Redesigning a nanobody against an AIG2-like domain

A glutamate in one of the target's loops is the landmark of this site, with the starting nanobody's CDR2 gathered around it. The target is a gamma-glutamylcyclotransferase AIG2-like domain-containing protein from Candidatus Roizmanbacteria. All structures and binding effects here come from computation, not from experiment.

Target sequence: MIQYSMDPALKKVVFTFGTLYEPRITKALLGELPEYFDAELVGFSIYRGGPDQLPDKVKQDIIAHRGSLGGLTYHFAKPDDSENVITGRAWMITDLQEKILDAWERYPAWYQKQDVEVQDKQGHLKKAFVYTQDGDGDLVDLAVFERVPGGVQEYISEAKRVREDVLNHI

Starting nanobody: EVQLVESGGGLVQPGGSLRLSCVGSGRTDDILFMGWYRQAPGQEPEFLARIYRRGRTFYADSVKGRFTISRDLAKSTVYLQMDYLKPEDTAVYYCNARLSPDGDDAWGQGTQVTVSS

Predicted structure:
Amino acid sequence: MIQYSMDPALKKVVFTFGTLYEPRITKALLGELPEYFDAELVGFSIYRGGPDQLPDKVKQDIIAHRGSLGGLTYHFAKPDDSENVITGRAWMITDLQEKILDAWERYPAWYQKQDVEVQDKQGHLKKAFVYTQDGDGDLVDLAVFERVPGGVQEYISEAKRVREDVLNHI
Amino acid sequence: EVQLVESGGGLVQPGGSLRLSCVGSGRTDDILFMGWYRQAPGQEPEFLARIYRRGRTFYADSVKGRFTISRDLAKSTVYLQMDYLKPEDTAVYYCNARLSPDGDDAWGQGTQVTVSS
């Protein structure tokens, strides 16, 4: 059986559709803005989760850093039988940038990774991975999906803190 | 295994129409999507159209509005209706099928389309 895998000699490609779709947040997290292309992911839907669905370790970590879980919502992708299309960006990243993304997503305790193919504007299929969850949530209507709820500036501040923490503890 | 055979190519005048067919045989139940590409001499292969198992379609901008992908599930056949053909549509046209999420593809041998006055 041939499995989809990233060649270690090639840059990895991550597909983002939510907060990390916004270049200002992604640049703040990753340092330099990676090369990217606009892309589509077929066969996934977006769900919205809240505090009740968080793993206990993730709850404790968020409370330690933010003080509370009040008002927390988040988006995640899951594969399904639909042929829904998630629009987003595919970013060509280094191994260090992936490590920073893992910290941002709290991989593997909260989000997981899934190998996928995305299609570019010309219809070509490109290998990538996407952070996913297998948890419960409310299905999001893609027509009105808001990528960065609550504001870009707060996410930029959090992104810088996450980046510095990873770089100081490598 | 899946074998794909294209047909319906030929010589056509500018402004004319052709319908290409791609008949699949073998283990076609596992096909995730099928599509059409073309390649003119000295050019890179160009994606044209794709149809997924549940019927969602995608088209390259260069052919949107002129080409239509469709299928007949009972015959394991995918079609490409090509209208308003131009000399720049001259190419070998290939059908493909994606056999697994890991990127295994089947390809046909190609059918020549020539648009010439």

Numbering is sequential along each chain, not by an antibody scheme. The glutamate is the target's Glu83, and the binder's Tyr52, Arg53, Arg54 and Arg56 meet it. On the target's strands, Val42 and Val85 lie against the binder's Phe58, Leu125 against its Phe33 and Arg50, and Glu117 pairs with its Arg98. Every mutation is in the binder and is made on the running best, initially this starting design.

Round 1. Arginine in place of Leu32, with tryptophan in place of Tyr52, is predicted to strengthen binding. Leu32 has no steady contact, whereas Arg32 forms a salt bridge with the target's Glu117. Trp52 lies against the target's Val42 and Glu83 as tyrosine does, with a broader ring. Either may contribute, and both enter the running best.

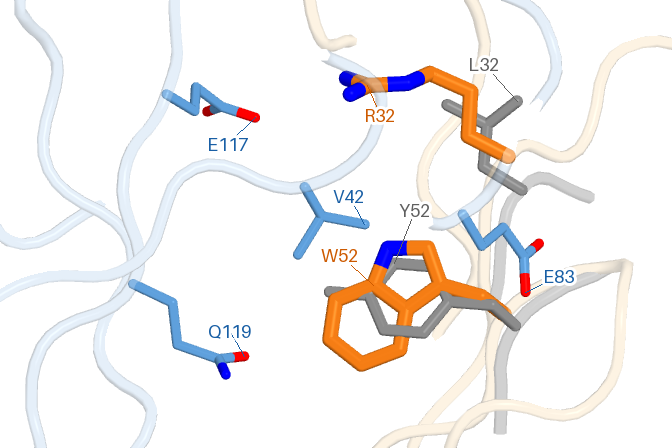
Tryptophan in place of Tyr52 and arginine in place of Leu32 near the target's Val42, Glu83 and Glu117, with old side chains gray, new ones orange and target residues blue. Here and below, any dashes link polar atoms that lie close in one sampled model; the description keeps to bonds found in a majority of the models.

Round 2. If proline replaces Arg32, glycine Arg54, asparagine Arg56 and tyrosine Phe58, the running best is expected to remain much the better binder. The variant cannot be placed reliably, so its contacts are unknown. It removes the arginines that engage the target's Glu117, Asp81 and Glu83, plausibly a poor trade on this acidic surface.

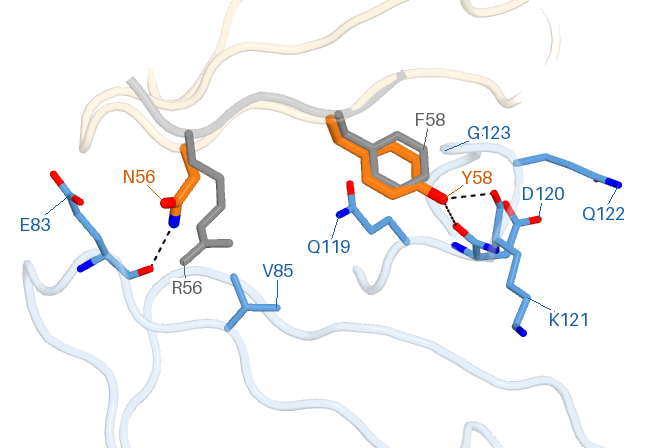
Tyrosine in place of Phe58 and asparagine in place of Arg56, near the target's Glu83, Val85 and Gln119.

Round 3. With tyrosine in place of Trp52 and glutamine in place of Gly55, predicted affinity sinks below the running best. Tyr52 keeps the target's Val42 and Glu83, and position 55 only grazes Glu83 either way, but the binder's Phe58 loses the target's Gly123. The smaller ring or the loss of glycine's flexibility may be responsible.

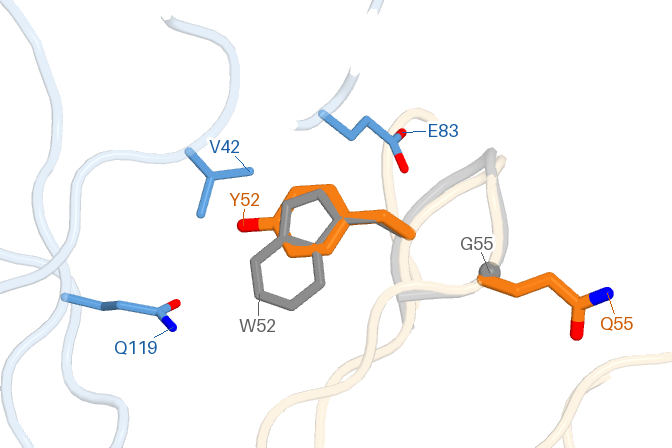
Tyrosine in place of Trp52 and glutamine in place of Gly55, near the target's Val42, Glu83 and Gln119.

Round 4. With methionine in place of Arg50 and tryptophan in place of Arg53, the modelled interaction is badly undermined, and no dependable complex emerges. Arg50 hydrogen-bonds to the target's Gln119 and Gly123 backbone while resting on Leu125. Methionine could supply packing, but its side chain cannot donate those bonds.

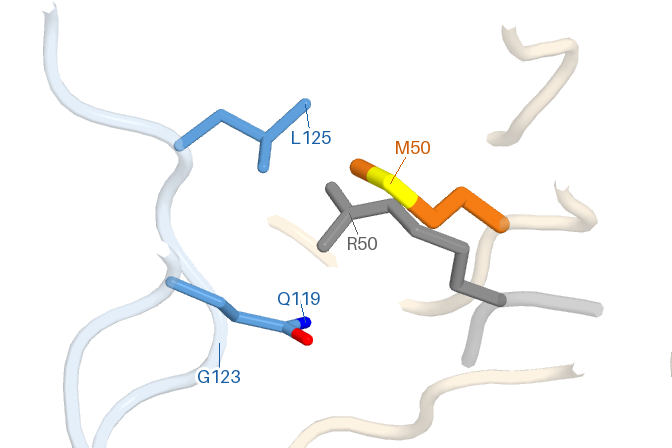
Methionine in place of Arg50, near the target's Gln119, Gly123 and Leu125.

Round 5. Given lysine in place of Arg50 and isoleucine in place of Arg53, the binder is expected to bind far worse. Its placement is again uncertain. Lysine keeps the charge but lacks the branched guanidinium that can span separate acceptors. Arg53, which bonds to the target's Glu83 through its own backbone, also changes in both rounds, so the cause stays open.

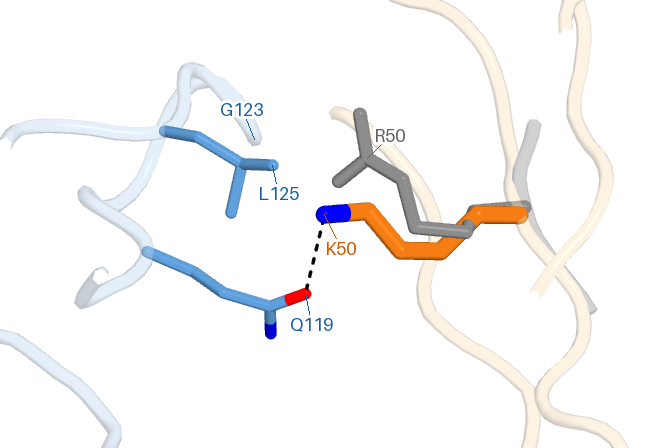
Lysine in place of Arg50, near the target's Gln119, Gly123 and Leu125.

Round 6. The variant with isoleucine in place of Thr28 and alanine in place of Arg56 is a weaker predicted binder than the running best. Position 28 stays off the interface. Ala56 touches the target's Glu83 and bonds to it through the binder's backbone, but no longer covers Val85, which may explain the decline.

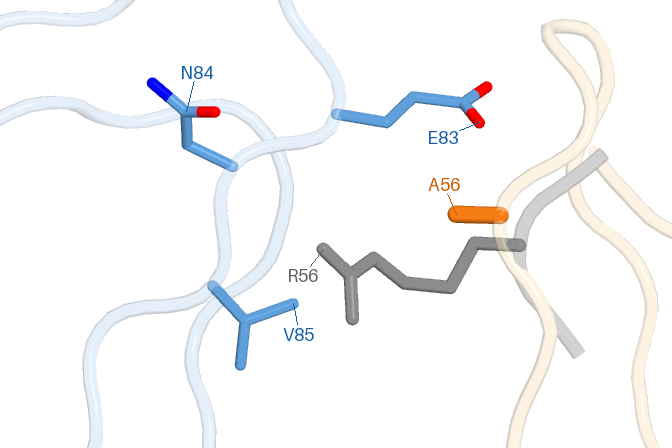
Alanine in place of Arg56, near the target's Glu83, Asn84 and Val85.

Round 7. Tryptophan in place of Phe33, with tyrosine in place of Phe58, sharply weakens computed binding and leaves the orientation unresolved. Phe33 rests on the target's Leu125, and Phe58 on Gln119, Gln122 and Gly123. Both replacements add bulk and a polar group, which these spots may not accommodate.

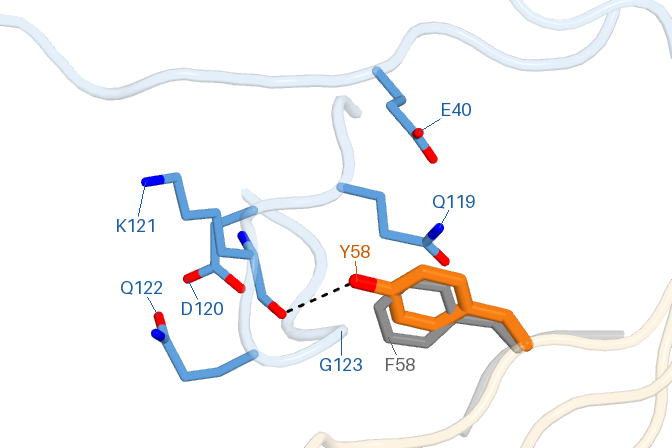
Tyrosine in place of Phe58, near the target's Glu40 and Gln119 through Gly123.

Round 8. If lysine replaces Arg32 and proline replaces Arg56, the running best is predicted to stay the better binder. Lys32 does not reproduce the salt bridge to the target's Glu117, and Pro56 gives up the Glu83 backbone bond and Val85 packing. Each merely brushes Glu83, and either loss could matter.

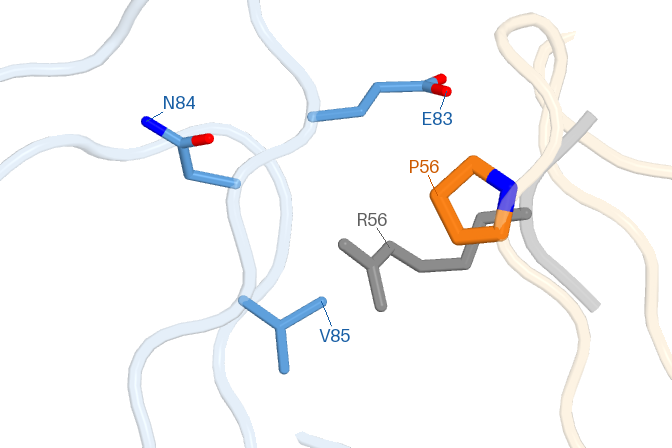
Proline in place of Arg56, near the target's Glu83, Asn84 and Val85.

Round 9. With leucine in place of Phe33, valine in place of Trp52, tyrosine in place of Arg56 and asparagine in place of Arg98, predicted affinity falls far below the running best. No trustworthy arrangement is found. Smaller side chains facing the target's Leu125 and Val42, plus a lost charge at Glu117, could obscure whatever Tyr56 does.

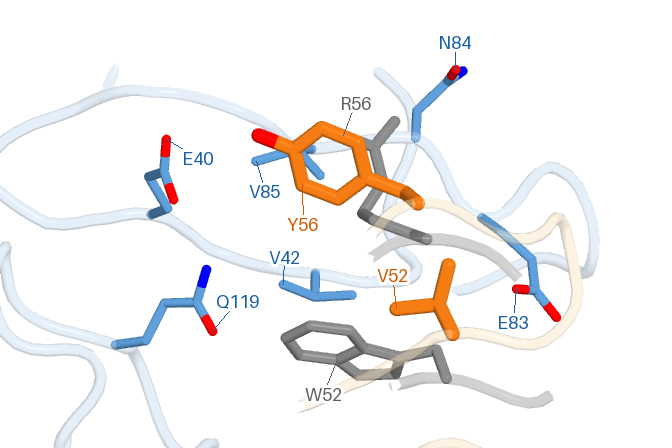
Tyrosine in place of Arg56 and valine in place of Trp52, near the target's Glu40, Val42, Glu83 and Val85.

Round 10. With lysine in place of Arg53 and tyrosine in place of Phe58, the computed interaction is undermined. Lys53 preserves the backbone bond to the target's Glu83. Tyr58 keeps the target's Gln119 and Gly123 but loses Gln122, and its hydroxyl gains no hydrogen bond, hinting that the extra polarity brings nothing.

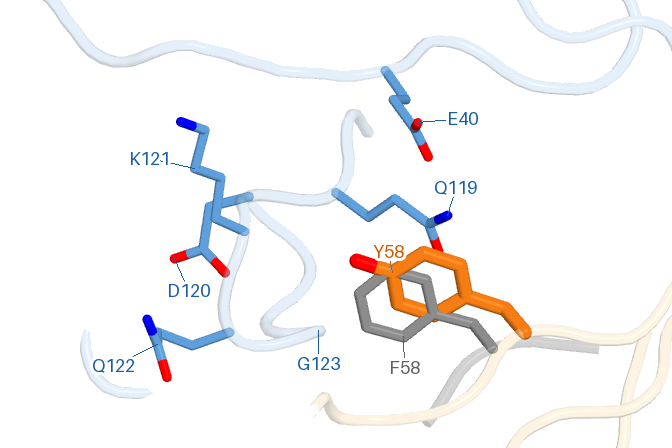
Tyrosine in place of Phe58, near the target's Gln119, Gln122 and Gly123.

Round 11. Given asparagine in place of Phe58 and lysine in place of Arg98, the binder is predicted to bind much worse. Lys98 retains the salt bridge to the target's Glu117, while Asn58 only skims Glu40 and Gln119. The binder's Phe47 picks up the target's Gln122, but the missing ring seems the likeliest cost.

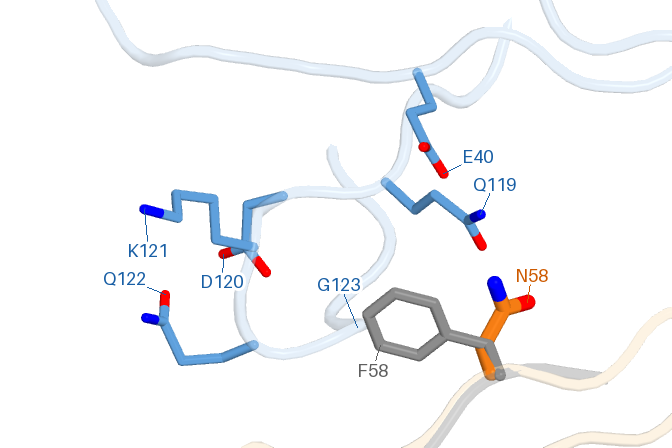
Asparagine in place of Phe58, near the target's Glu40 and Gln119 through Gly123.

Round 12. The variant with tryptophan in place of Phe33, lysine in place of Arg50, leucine in place of Phe58 and alanine in place of Arg98 is a far weaker predicted binder. Its position is doubtful. The mutations alter partners of the target's Glu117, Gln119, Gly123 and Leu125 together, so none can be singled out.

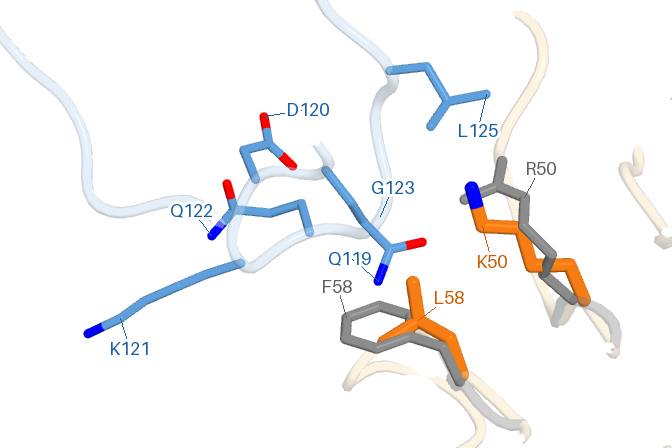
Leucine in place of Phe58 and lysine in place of Arg50, with the variant laid onto the earlier design's pose, near the target's Gln119, Gly123 and Leu125.

Round 13. Isoleucine in place of Thr28, tyrosine in place of Arg56, proline in place of Ser100 and tryptophan in place of Gly103 together strengthen predicted binding. Tyr56 trades arginine's bond to the target's Glu83 backbone for one to Glu40, and covers Val42 as well as Val85. A ring with a polar tip plausibly suits valines bordered by an acid. Trp103 newly reaches the target's Val116, Glu117 and Lys127, and the binder's Phe58 gains Lys121. Ile28 and Pro100 make no lasting contact. Credit cannot be divided, and all four are carried forward.

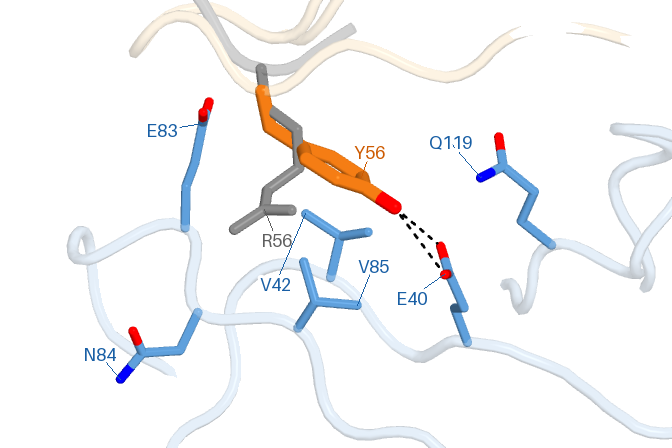
Tyrosine in place of Arg56, near the target's Glu40, Val42, Glu83 and Val85.

Round 14. If asparagine replaces Arg53, phenylalanine Tyr56, leucine Phe58 and proline Asp104, the running best is expected to remain far ahead. The variant has no convincing placement. Phe56 lacks the hydroxyl that meets the target's Glu40, and Leu58 lacks the flat face that lies on Glu40, Gln119, Lys121 and Gly123. Either could contribute.

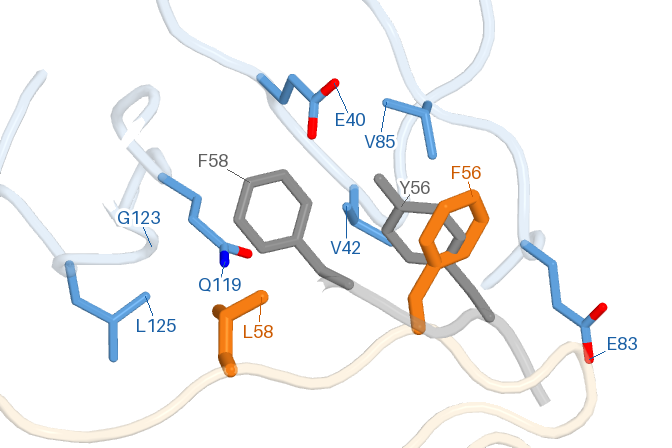
Phenylalanine in place of Tyr56 and leucine in place of Phe58, near the target's Glu40, Val42, Val85 and Gln119.

Round 15. With leucine in place of Phe33, asparagine in place of Arg53, tyrosine in place of Arg54 and glycine in place of Phe58, predicted affinity drops far below the running best. The complex is too uncertain to read. Arg54 bonds to the target's Asp81 backbone and lies along Asp81, Ser82 and Glu83. Removing its charge along with the rings at 33 and 58 probably strips too much support.

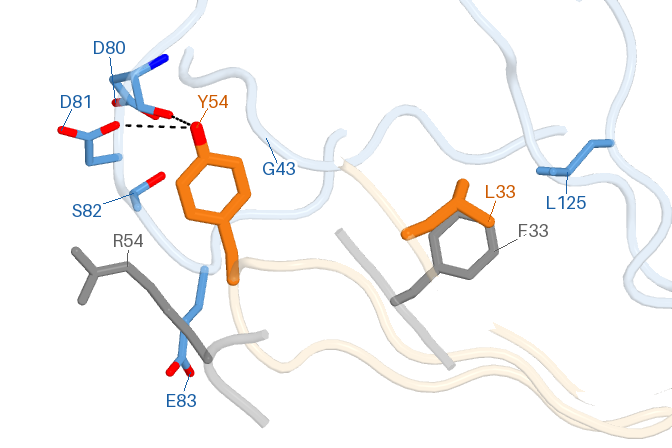
Tyrosine in place of Arg54 and leucine in place of Phe33, near the target's Asp81, Ser82, Glu83 and Leu125.

Round 16. With glycine in place of Tyr56 and tyrosine in place of Phe58, the modelled interaction is severely undermined, and no reliable binding mode appears. Glycine has no side chain for the target's Glu40, Val42 or Val85, and a tyrosine two positions along apparently cannot stand in.

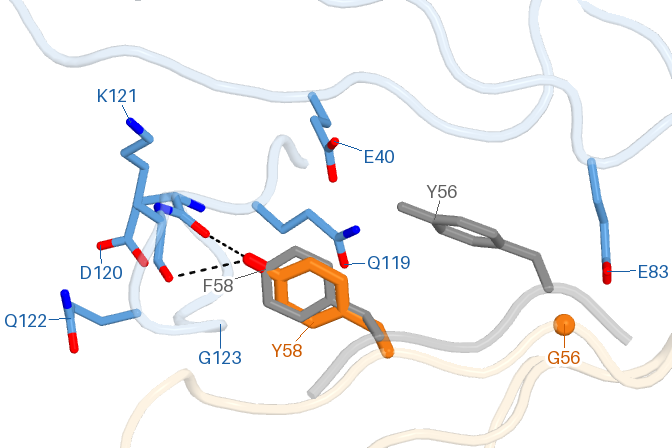
Tyrosine in place of Phe58 and glycine in place of Tyr56, near the target's Glu40, Glu83 and Gln119.

Round 17. Given glycine in place of Pro101 and threonine in place of Trp103, the binder is predicted to bind better. Neither new residue holds a steady contact, so tryptophan's packing on the target's Val116, Glu117 and Lys127 proves dispensable. The binder's Trp52 shifts from the target's Gln119 to Leu125, and Tyr56 adds a backbone bond to Glu83. A more flexible CDR3 may let CDR2 settle, though the local contacts do not explain the gain. Both mutations join the running best.

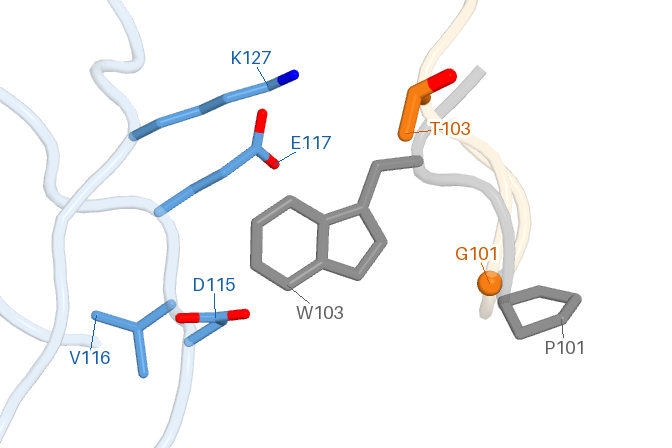
Threonine in place of Trp103 and glycine in place of Pro101, near the target's Val116, Glu117 and Lys127.

Round 18. The variant with leucine in place of Phe33 and phenylalanine in place of Tyr56 is a much weaker predicted binder than the running best. Phe56 keeps the target's valines and the bond to Glu83 but loses the one to Glu40. The binder's Leu33 and Trp52 both leave the target's Leu125, and Phe58 loses Glu40 and Lys121. Either mutation may start this loosening.

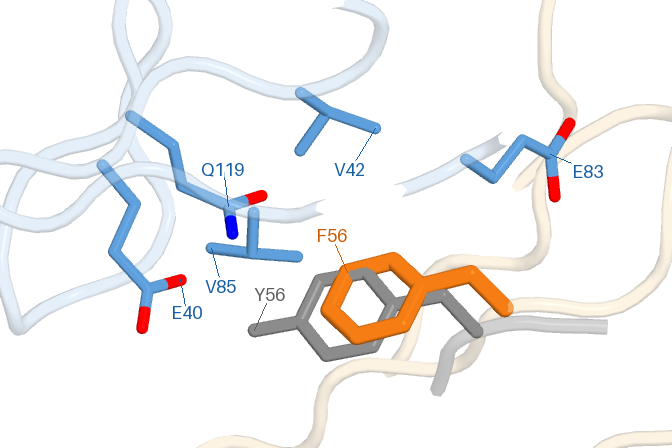
Phenylalanine in place of Tyr56, near the target's Glu40, Val42, Glu83 and Val85.

The overall best is the round 17 design, which differs from the start at Ile28, Arg32, Trp52, Tyr56, Pro100, Gly101 and Thr103. It is predicted to bind far better than the start, with moderate confidence in the modelled interface.

Final nanobody: EVQLVESGGGLVQPGGSLRLSCVGSGRIDDIRFMGWYRQAPGQEPEFLARIWRRGYTFYADSVKGRFTISRDLAKSTVYLQMDYLKPEDTAVYYCNARLPGDTDDAWGQGTQVTVSS

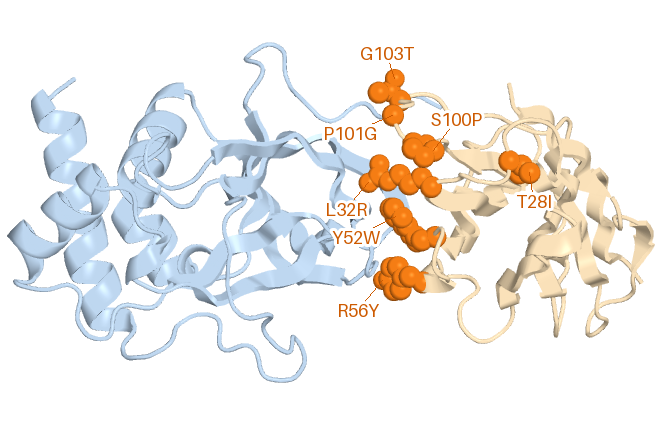
The whole final complex, with the target pale blue, the binder pale orange and side chains that differ from the start as orange spheres.

For this target, the predictions favor a CDR2 that grips the Glu83 loop through backbone hydrogen bonds and spreads aromatic rings over the neighbouring strands. The binder's Trp52 covers the target's Val42 and Leu125, Tyr56 covers the valines and bonds to Glu40, and Phe58 lies across Gln119, Lys121 and Gly123. Outside CDR2, the binder's Phe33 rests on Leu125 and its Phe47 on Gly123. Arginine is favored at binder positions 32 and 98 for the target's Glu117, at 50 for Gln119 and Gly123, and at 53 and 54 beside the acidic loop.

Because mutations always come in groups, these preferences are inferences. The predictions disfavor shrinking the rings at 33, 52, 56 and 58, enlarging those at 33 and 58, dropping the hydroxyl of Tyr56, and assuming that lysine can replace arginine. A bulky side chain at 103 is not needed, even though it adds contact.